# Mutating a minibinder against the regulatory protein Spx

The starting design was a 64-residue, four-helix minibinder set against the C-terminal region of Spx, a regulatory protein from Bacilli. All structures and binding effects described here were computed rather than measured.

Target: MKAKLFTATSNTSCRKAIAWLDEYDIPYEEKNLSTTPITIEEIQEILSLTNEGTEEIISKKAYAIKKLKIDFDALSLPQLYKVIQDNPGVLRLPIIHDGRKLQVGYNDDEIRQFLPRWFRLDQFKQLISLSGNI

Starting design: SFPFDKLLENADKLGMPKSFKRMLEDAKADSPDGLIPLKDTTRIFAKNEGMNDPEEIEEEVENQ

Modelled complex:
């Protein structure tokens, strides 16, 4: 399954994620939430891949935004979807997933989960070969 | 067996995960001779990658 990448304009972590995916030739489909709205189906798919739910995808900065006056812990799911669609800046970005694996934000180690297993095994084989078994 | 210092140096050169290097460093701290067997190195890699069958990885490495 092709990776899906959700970004925003002028976001350093998103630029890092894009650069990494391009460097390793990982196929992905980008949606820039600054220009194209996220759908309810996309939000549902992302949440289904989380362990802790909403807490994993809503930025701590968004919890502090007094203008929104939003208690994220009290929202129903339909209310949450509308808040996210109307205010994509509440999301922690980038969000990367392939329908099974999820990364929220950018992390140098976690993003490697999107490399194929054969590539990761090949790196280990190179490590062993270079290090010399004695 | 492999010297930990060689494994750490080459893991860094290959751009392997920082978490894998940290696990090797933790194992080095407990090692009396600064060496780690292939089997134990493979188990660290498998755990770091979320692979629950280290025997499969051992077979791939041994078949080189």
């Amino acid at each position: 399954m092709k990776a899906k990448l959700f970004t925003a304009t002028s976001n350093t972590s998103c630029r890092k994620a894009i650069a990494w995916l391009d460097e390793y030739d990982i196929p992905y489909e980008e949606k820039n939430l600054s220009t194209t709205p996220i759908t309810i189906e996309e939000i549902q798919e992302i949440l289904s891949l989380t362990n802790e739910g909403t807490e994993e995808i809503i930025s701590k900065k968004a919890y502090a935004i007094k203008k929104l006056k939003i208690d994220f812990d009290a929202l129903s799911l339909p209310q949450l979807y509308k808040v996210i669609q109307d205010n994509p800046g509440v999301l922690r970005l980038p969000i990367i997933h392939d329908g099974r694996k999820l990364q929220v934000g950018y992390n140098d180690d976690e993003i490697r989960q999107f490399l194929p297993r054969w590539f990761r095994l090949d790196q280990f084989k190179q490590l062993i070969s270079l290090s010399g078994n004695i | 067996s492999f010297p930990f210092d060689k494994l750490l140096e080459n893991a860094d050169k290959l751009g392997m995960p920082k978490s894998f290097k940290r696990m090797l460093e933790d194992a080095k701290a407990d090692s009396p001779d600064g060496l780690i067997p292939l089997k134990d190195t493979t188990r660290i890699f498998a755990k770091n990658e979320g692979m629950n069958d280290p025997e499969e990885i051992e077979e791939e490495v041994e078949n080189q």

Residues numbered above 100 belong to Spx; lower numbers belong to the binder unless marked otherwise. The binder's N-terminus lay along the target's tail, ending at I134. L7, L14, M16 and F20 gathered around L127, while helices 3 and 4 covered L121, F124 and I128. Salt bridges joined K18 to D108, E49 to R120, E56 to R117 and E60 to K125. Each variant was built on, and compared with, the best design so far, called the working design.

## N10F/E49Y/I57F

N10 hydrogen-bonded to S131, E49 formed a salt bridge with R120, and I57 rested on L121 and F124. The variant underperformed badly in silico, and the model could not place it reliably. Three aromatic substitutions may have crowded the interface while sacrificing polar bonds.

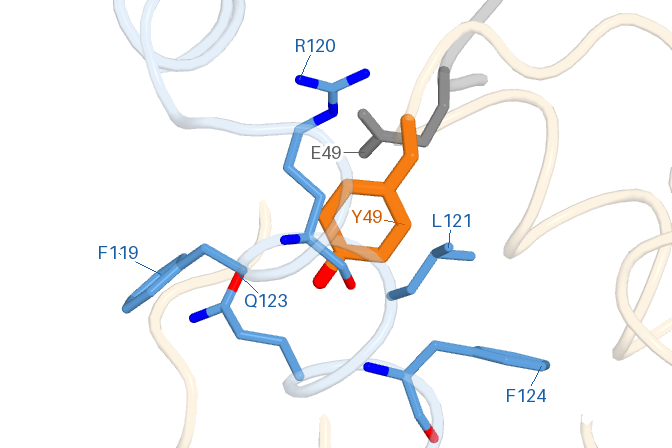
E49Y overlaid on the earlier pose near target R120 and F124, with the old side chain gray, the new one orange and target residues blue. In every panel, a dashed line is a polar contact in that particular model; some don't hold up in repeat predictions, and the text doesn't count them.

## S1G/E62K

S1 made backbone hydrogen bonds with N133 and I134; E62 in helix 4 had no lasting target contact. The pair was predicted to boost binding and became the working design. G1 kept those bonds, K62 stayed off the target, and K6 gained contact with S131. These small shifts did not explain the gain.

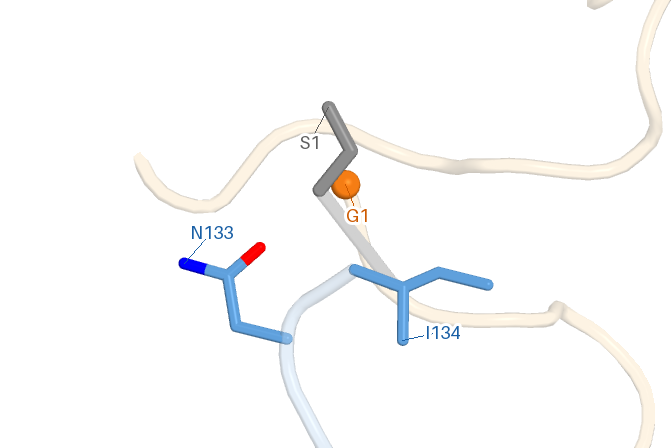
S1G beside target N133 and I134.

## F2Y/P17A

F2 lay against I128 and S131 through N133, and P17 against D109 and R112. Predicted affinity was essentially unchanged, so neither mutation was kept. Y2 covered the same patch as phenylalanine, while A17 only grazed its partners, suggesting that the proline's packing contributed little.

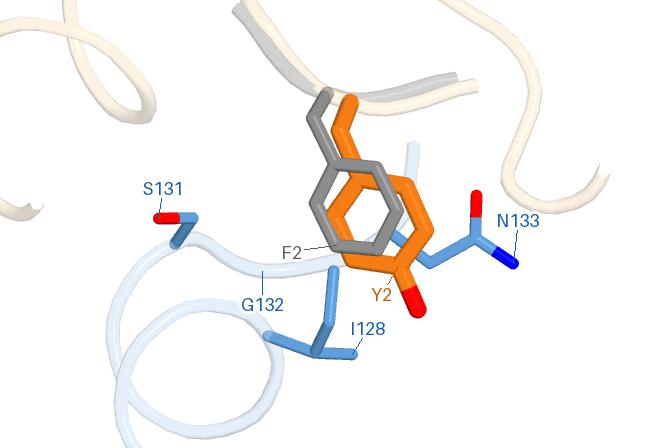
F2Y with target I128, S131, G132 and N133.

## F2Y/N48A/M51F

F2 sat on the target's tail, N48 in helix 3 had no persistent partner, and loop residue M51 touched R117, R120 and L121. The predicted effect was positive, and all three mutations were carried forward. Y2 kept its contacts, A48 made none, and F51 lay against R117 and R120. Aromatic rings pair well with arginine, making F51 a plausible contributor, though it was not separated from N48A.

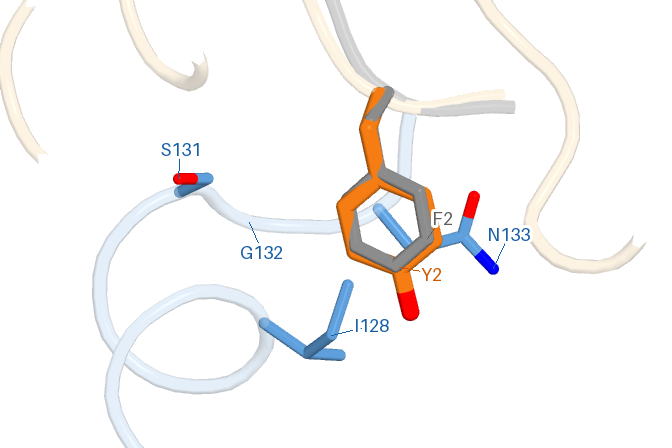
F2Y against target I128 and S131 through N133.

## L7Q/N10W/M16H

L7 touched L127 and S131, N10 touched L130 and bonded to S131, and M16 covered F124 and L127. Predicted affinity was far lower, and no trustworthy pose emerged. Polar replacements at 7 and 16 probably suited this hydrophobic surface poorly, and tryptophan may have been too large at 10.

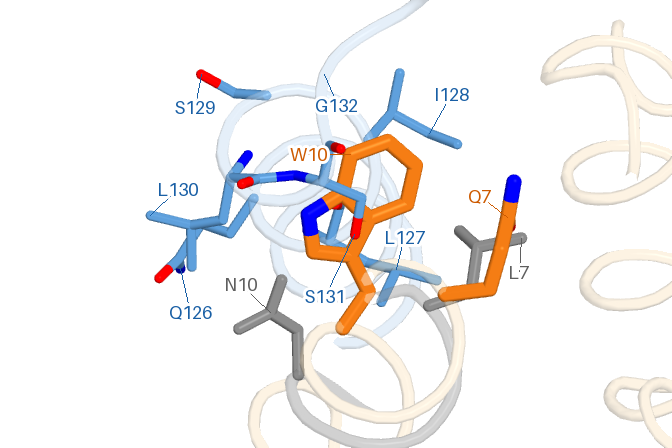
N10W and L7Q overlaid on the earlier pose along target Q126 through G132.

## Y2L/E49H/E60L

Y2 rested on the tail, E49 formed salt bridges with R112 and R120, and E60 formed one with K125. These mutations were predicted to destabilize the complex severely and were dropped. L2 preserved the tyrosine's contacts, but H49 and L60 lost the salt bridges, with L60 touching L121 instead. Removing two acids from a basic surface was the likeliest cause.

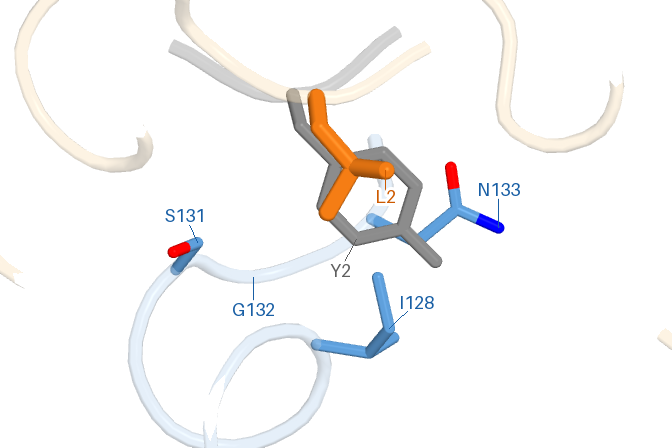
Y2L beside target I128 and S131 through N133.

## L7F/N10D/D53K

L7 contacted L127 and S131, N10 bonded to S131, and loop residue D53 paired with R117. This combination underperformed the working design in silico. F7 reached further, to I128 and I134, but D10 lost the hydrogen bond, K53 left the target, and G1 lost its backbone bonds. The extra packing apparently could not offset those losses.

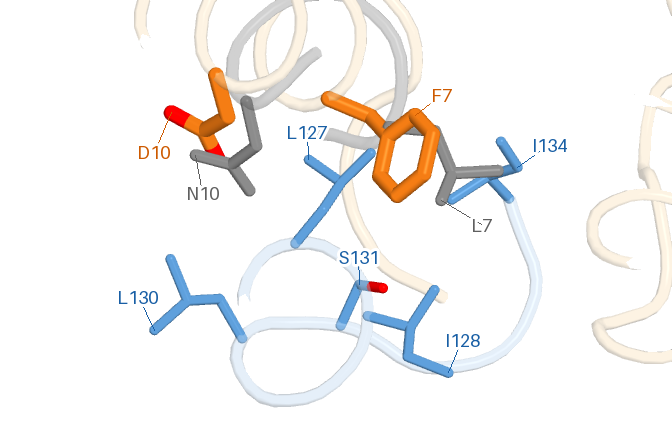
L7F and N10D near target L127, I128, L130, S131 and I134.

## T41V/E56Q

T41 in helix 3 touched F124, while E56 no longer had a steady partner. The predicted effect was neutral, and the working design stood. V41, similar in shape to threonine, kept the F124 contact. Q56 remained unengaged, so the charge there seemed dispensable.

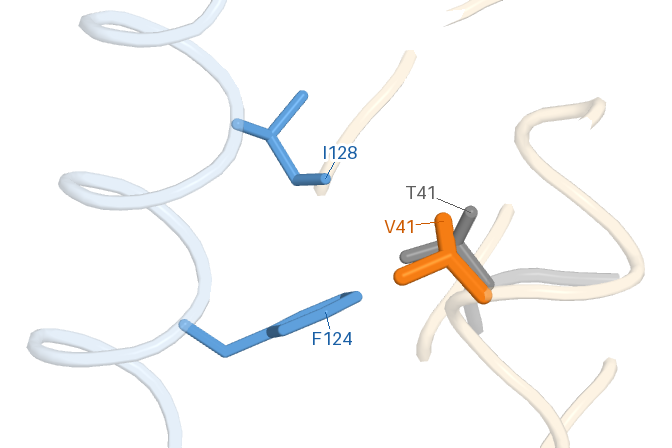
T41V next to target F124 and I128.

## Y2F/T42V

Y2 covered I128 and the tail, and T42 leaned on F124. The variant performed on a par with the working design in silico and was not adopted. F2 and V42 kept the same partners, suggesting that neither hydroxyl group mattered much.

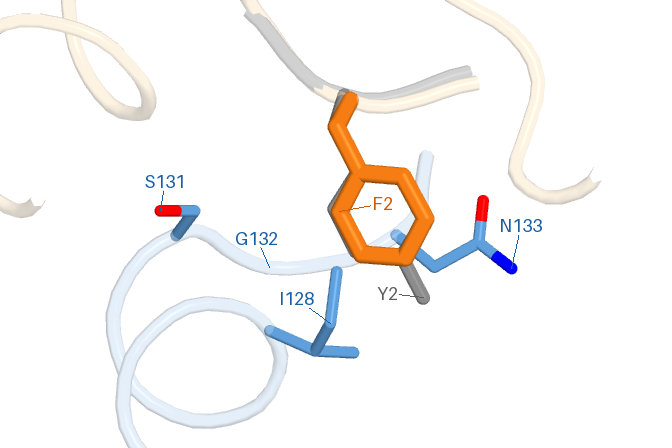
Y2F with target I128 and S131 through N133.

## G15P/P17A/T41V

In the loop before helix 2, G15 made a backbone hydrogen bond with R112, and P17 touched D109 and R112; T41 touched F124. Together the mutations were predicted to stabilize the complex, giving a new working design. P15 kept the bond and added packing against target Y24, F119 and Q123. A17 still touched R112, and V41 still met F124. Because P17A and T41V had each appeared in neutral variants, the proline's fit against the aromatic patch was the likeliest source of the gain.

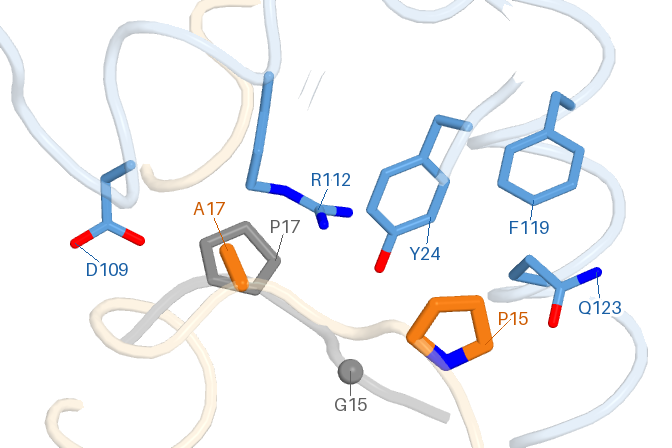
G15P and P17A among target Y24, D109, R112, F119 and Q123.

## P15A/F51Q/E60I

P15 sat on that aromatic patch, F51 lay against R117 and R120, and E60 paired with K125. Predicted affinity was much lower, and the variant was discarded. A15 kept only its bond to R112, Q51 traded packing for a hydrogen bond to R117, and I60 touched K125 without a salt bridge. D53 also lost its pairing with R117, although E56 took it up. Any of these losses could have contributed.

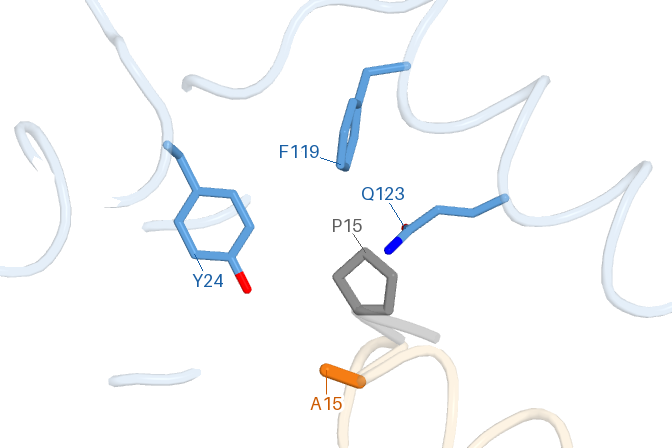
P15A facing target Y24, F119 and Q123.

## P3S/P15G

P3 rested on I134, and P15 on target Y24, F119 and Q123. Replacing both was predicted to diminish binding, so the prolines stayed. S3 scarcely reached I134, and G15 retained only the R112 bond. This supported a role for P15, although P3S, or greater loop flexibility, may have shared the cost.

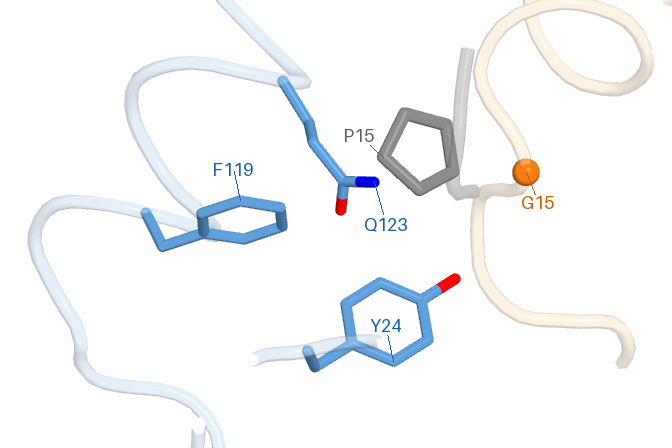
P15G opposite target Y24, F119 and Q123.

## A11L/F51Q/E60R

A11 in helix 1 just brushed L127, F51 covered R117 and R120, and E60 paired with K125. The predicted effect was strongly negative, leaving the working design in place. L11 gained no real contact, and Q51 bonded to R117 but left R120. R60 gave up the salt bridge and brought its positive charge near R117, probably adding repulsion.

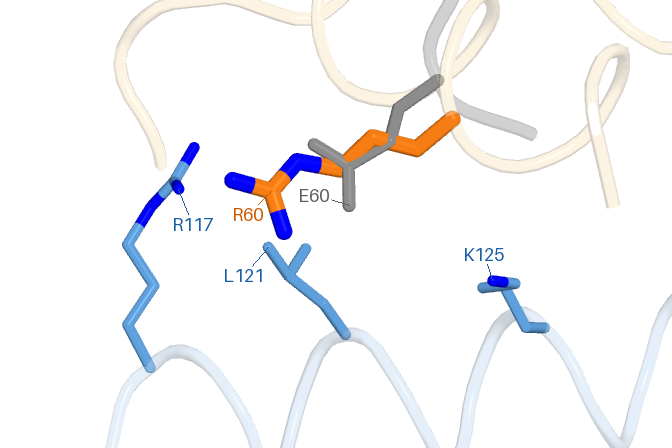
E60R near target R117, L121 and K125.

## Y2W/L7N/D53Y

Y2 lay on the tail, L7 on L127 and S131, and D53 paired with R117. The variant fell far short of the working design in silico. The binder shifted: W2 came off the target, N7 barely met L130, Y53 landed on F124, and G1 and P3 released the tail. An oversized ring, a lost hydrophobic contact or the missing acid could each have unsettled the pose.

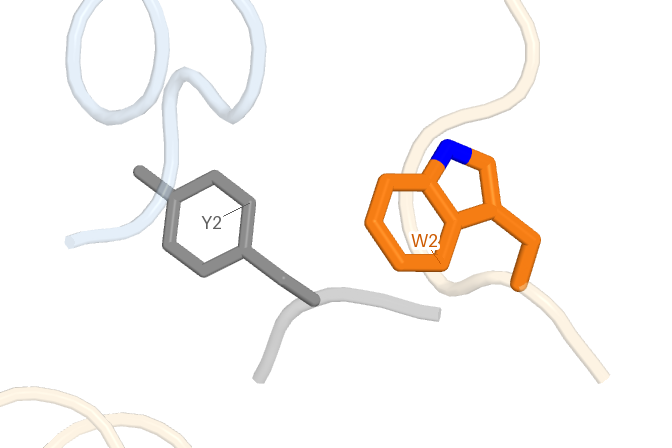
Y2W, with the old binder overlaid on the new pose and no target residue near enough to draw.

## G1L/F45Y

G1 bonded through its backbone to N133 and I134, while F45 in helix 3 nestled among R120, L121 and F124. The pair was predicted to diminish binding sharply and was not kept. L1 lost the tail bonds. Y45 bonded to the backbone of R120 but left L121, and the E49 salt bridge with R120 disappeared. The added hydroxyl may have disturbed a snug site, though G1L could equally have been responsible.

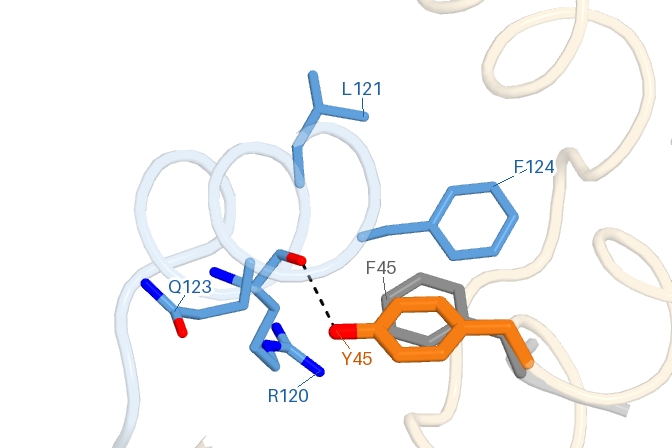
F45Y among target R120, L121, Q123 and F124.

## K6A/P15K/V41A

K6 touched S131, P15 occupied the aromatic patch, and V41 met F124. Predicted affinity held about level, and the working design was retained. A6 still touched S131, while A41 hardly reached F124. K15 gave up the proline's packing but kept the R112 bond and formed a salt bridge with target E23, which may have compensated.

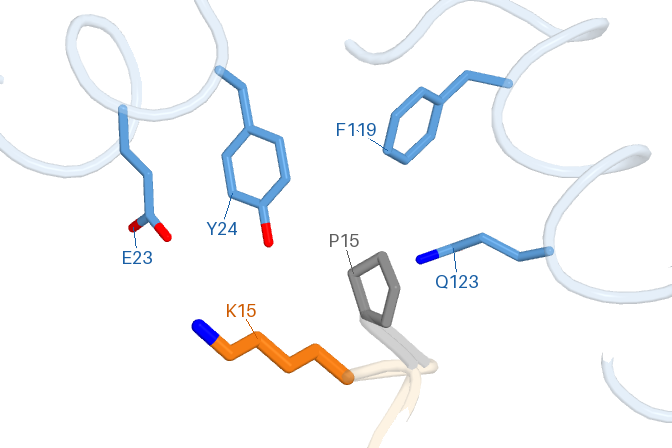
P15K with target E23, Y24, F119 and Q123.

## F20Y/E49S/E60D

F20 in helix 2 contacted L127, E49 paired with R112 and R120, and E60 with K125. The complex was predicted to be greatly destabilized, and the mutations were rejected. Y20 stayed on L127, but S49 lost the salt bridges, and D60 touched L121 instead of pairing with K125. Aspartate kept the charge but seemed to lack the reach.

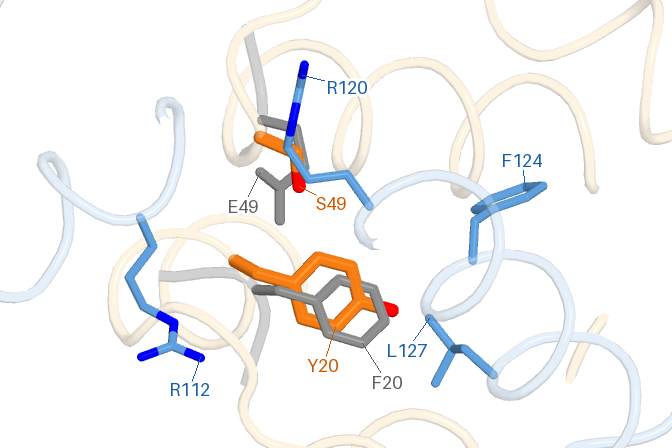
E49S and F20Y near target R112, R120, F124 and L127.

## The resulting design

The best design overall came from the G15P/P17A/T41V variant and also carried S1G, F2Y, N48A, M51F and E62K. It far outperformed the starting design in silico, with a confidently modelled interface.

Final sequence: GYPFDKLLENADKLPMAKSFKRMLEDAKADSPDGLIPLKDVTRIFAKAEGFNDPEEIEEEVKNQ

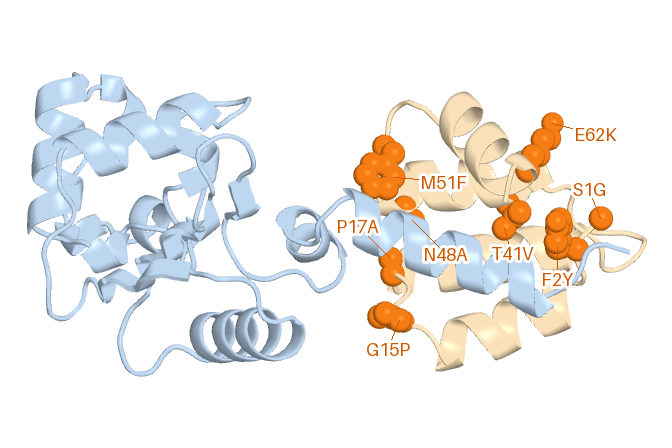
The whole final complex, with the target pale blue, the binder pale orange and side chains differing from the start as orange spheres.

## What the predictions favor against Spx

The predictions favor a hydrophobic center on target L121, F124, L127 and I128, supplied by L7, M16, F20, L38, F45, I57 and V61. Around it, they favor acids facing the target's basic residues: glutamate at 49 for R112 and R120, aspartate at 53 for R117, and glutamate at 60 for K125. Every variant that replaced one of these acids underperformed, though always alongside other mutations.

At the tail, the preferred arrangement is glycine at 1, phenylalanine or tyrosine at 2, proline at 3, and asparagine at 10 bonding to S131. Position 15 appears to benefit from engaging the target, through proline on the aromatic patch or lysine reaching target E23. Phenylalanine at 51 suits the neighboring arginines, while positions 6, 17, 41, 42 and 56 seem to tolerate modest changes.

The predictions argue against polar residues at 7, 16 or 51, bulky ones at 1 or 10, tryptophan at 2, tyrosine at 45, and neutralizing, shortening or reversing the salt-bridging acids. Each of these warnings rests on combined mutations rather than an isolated change.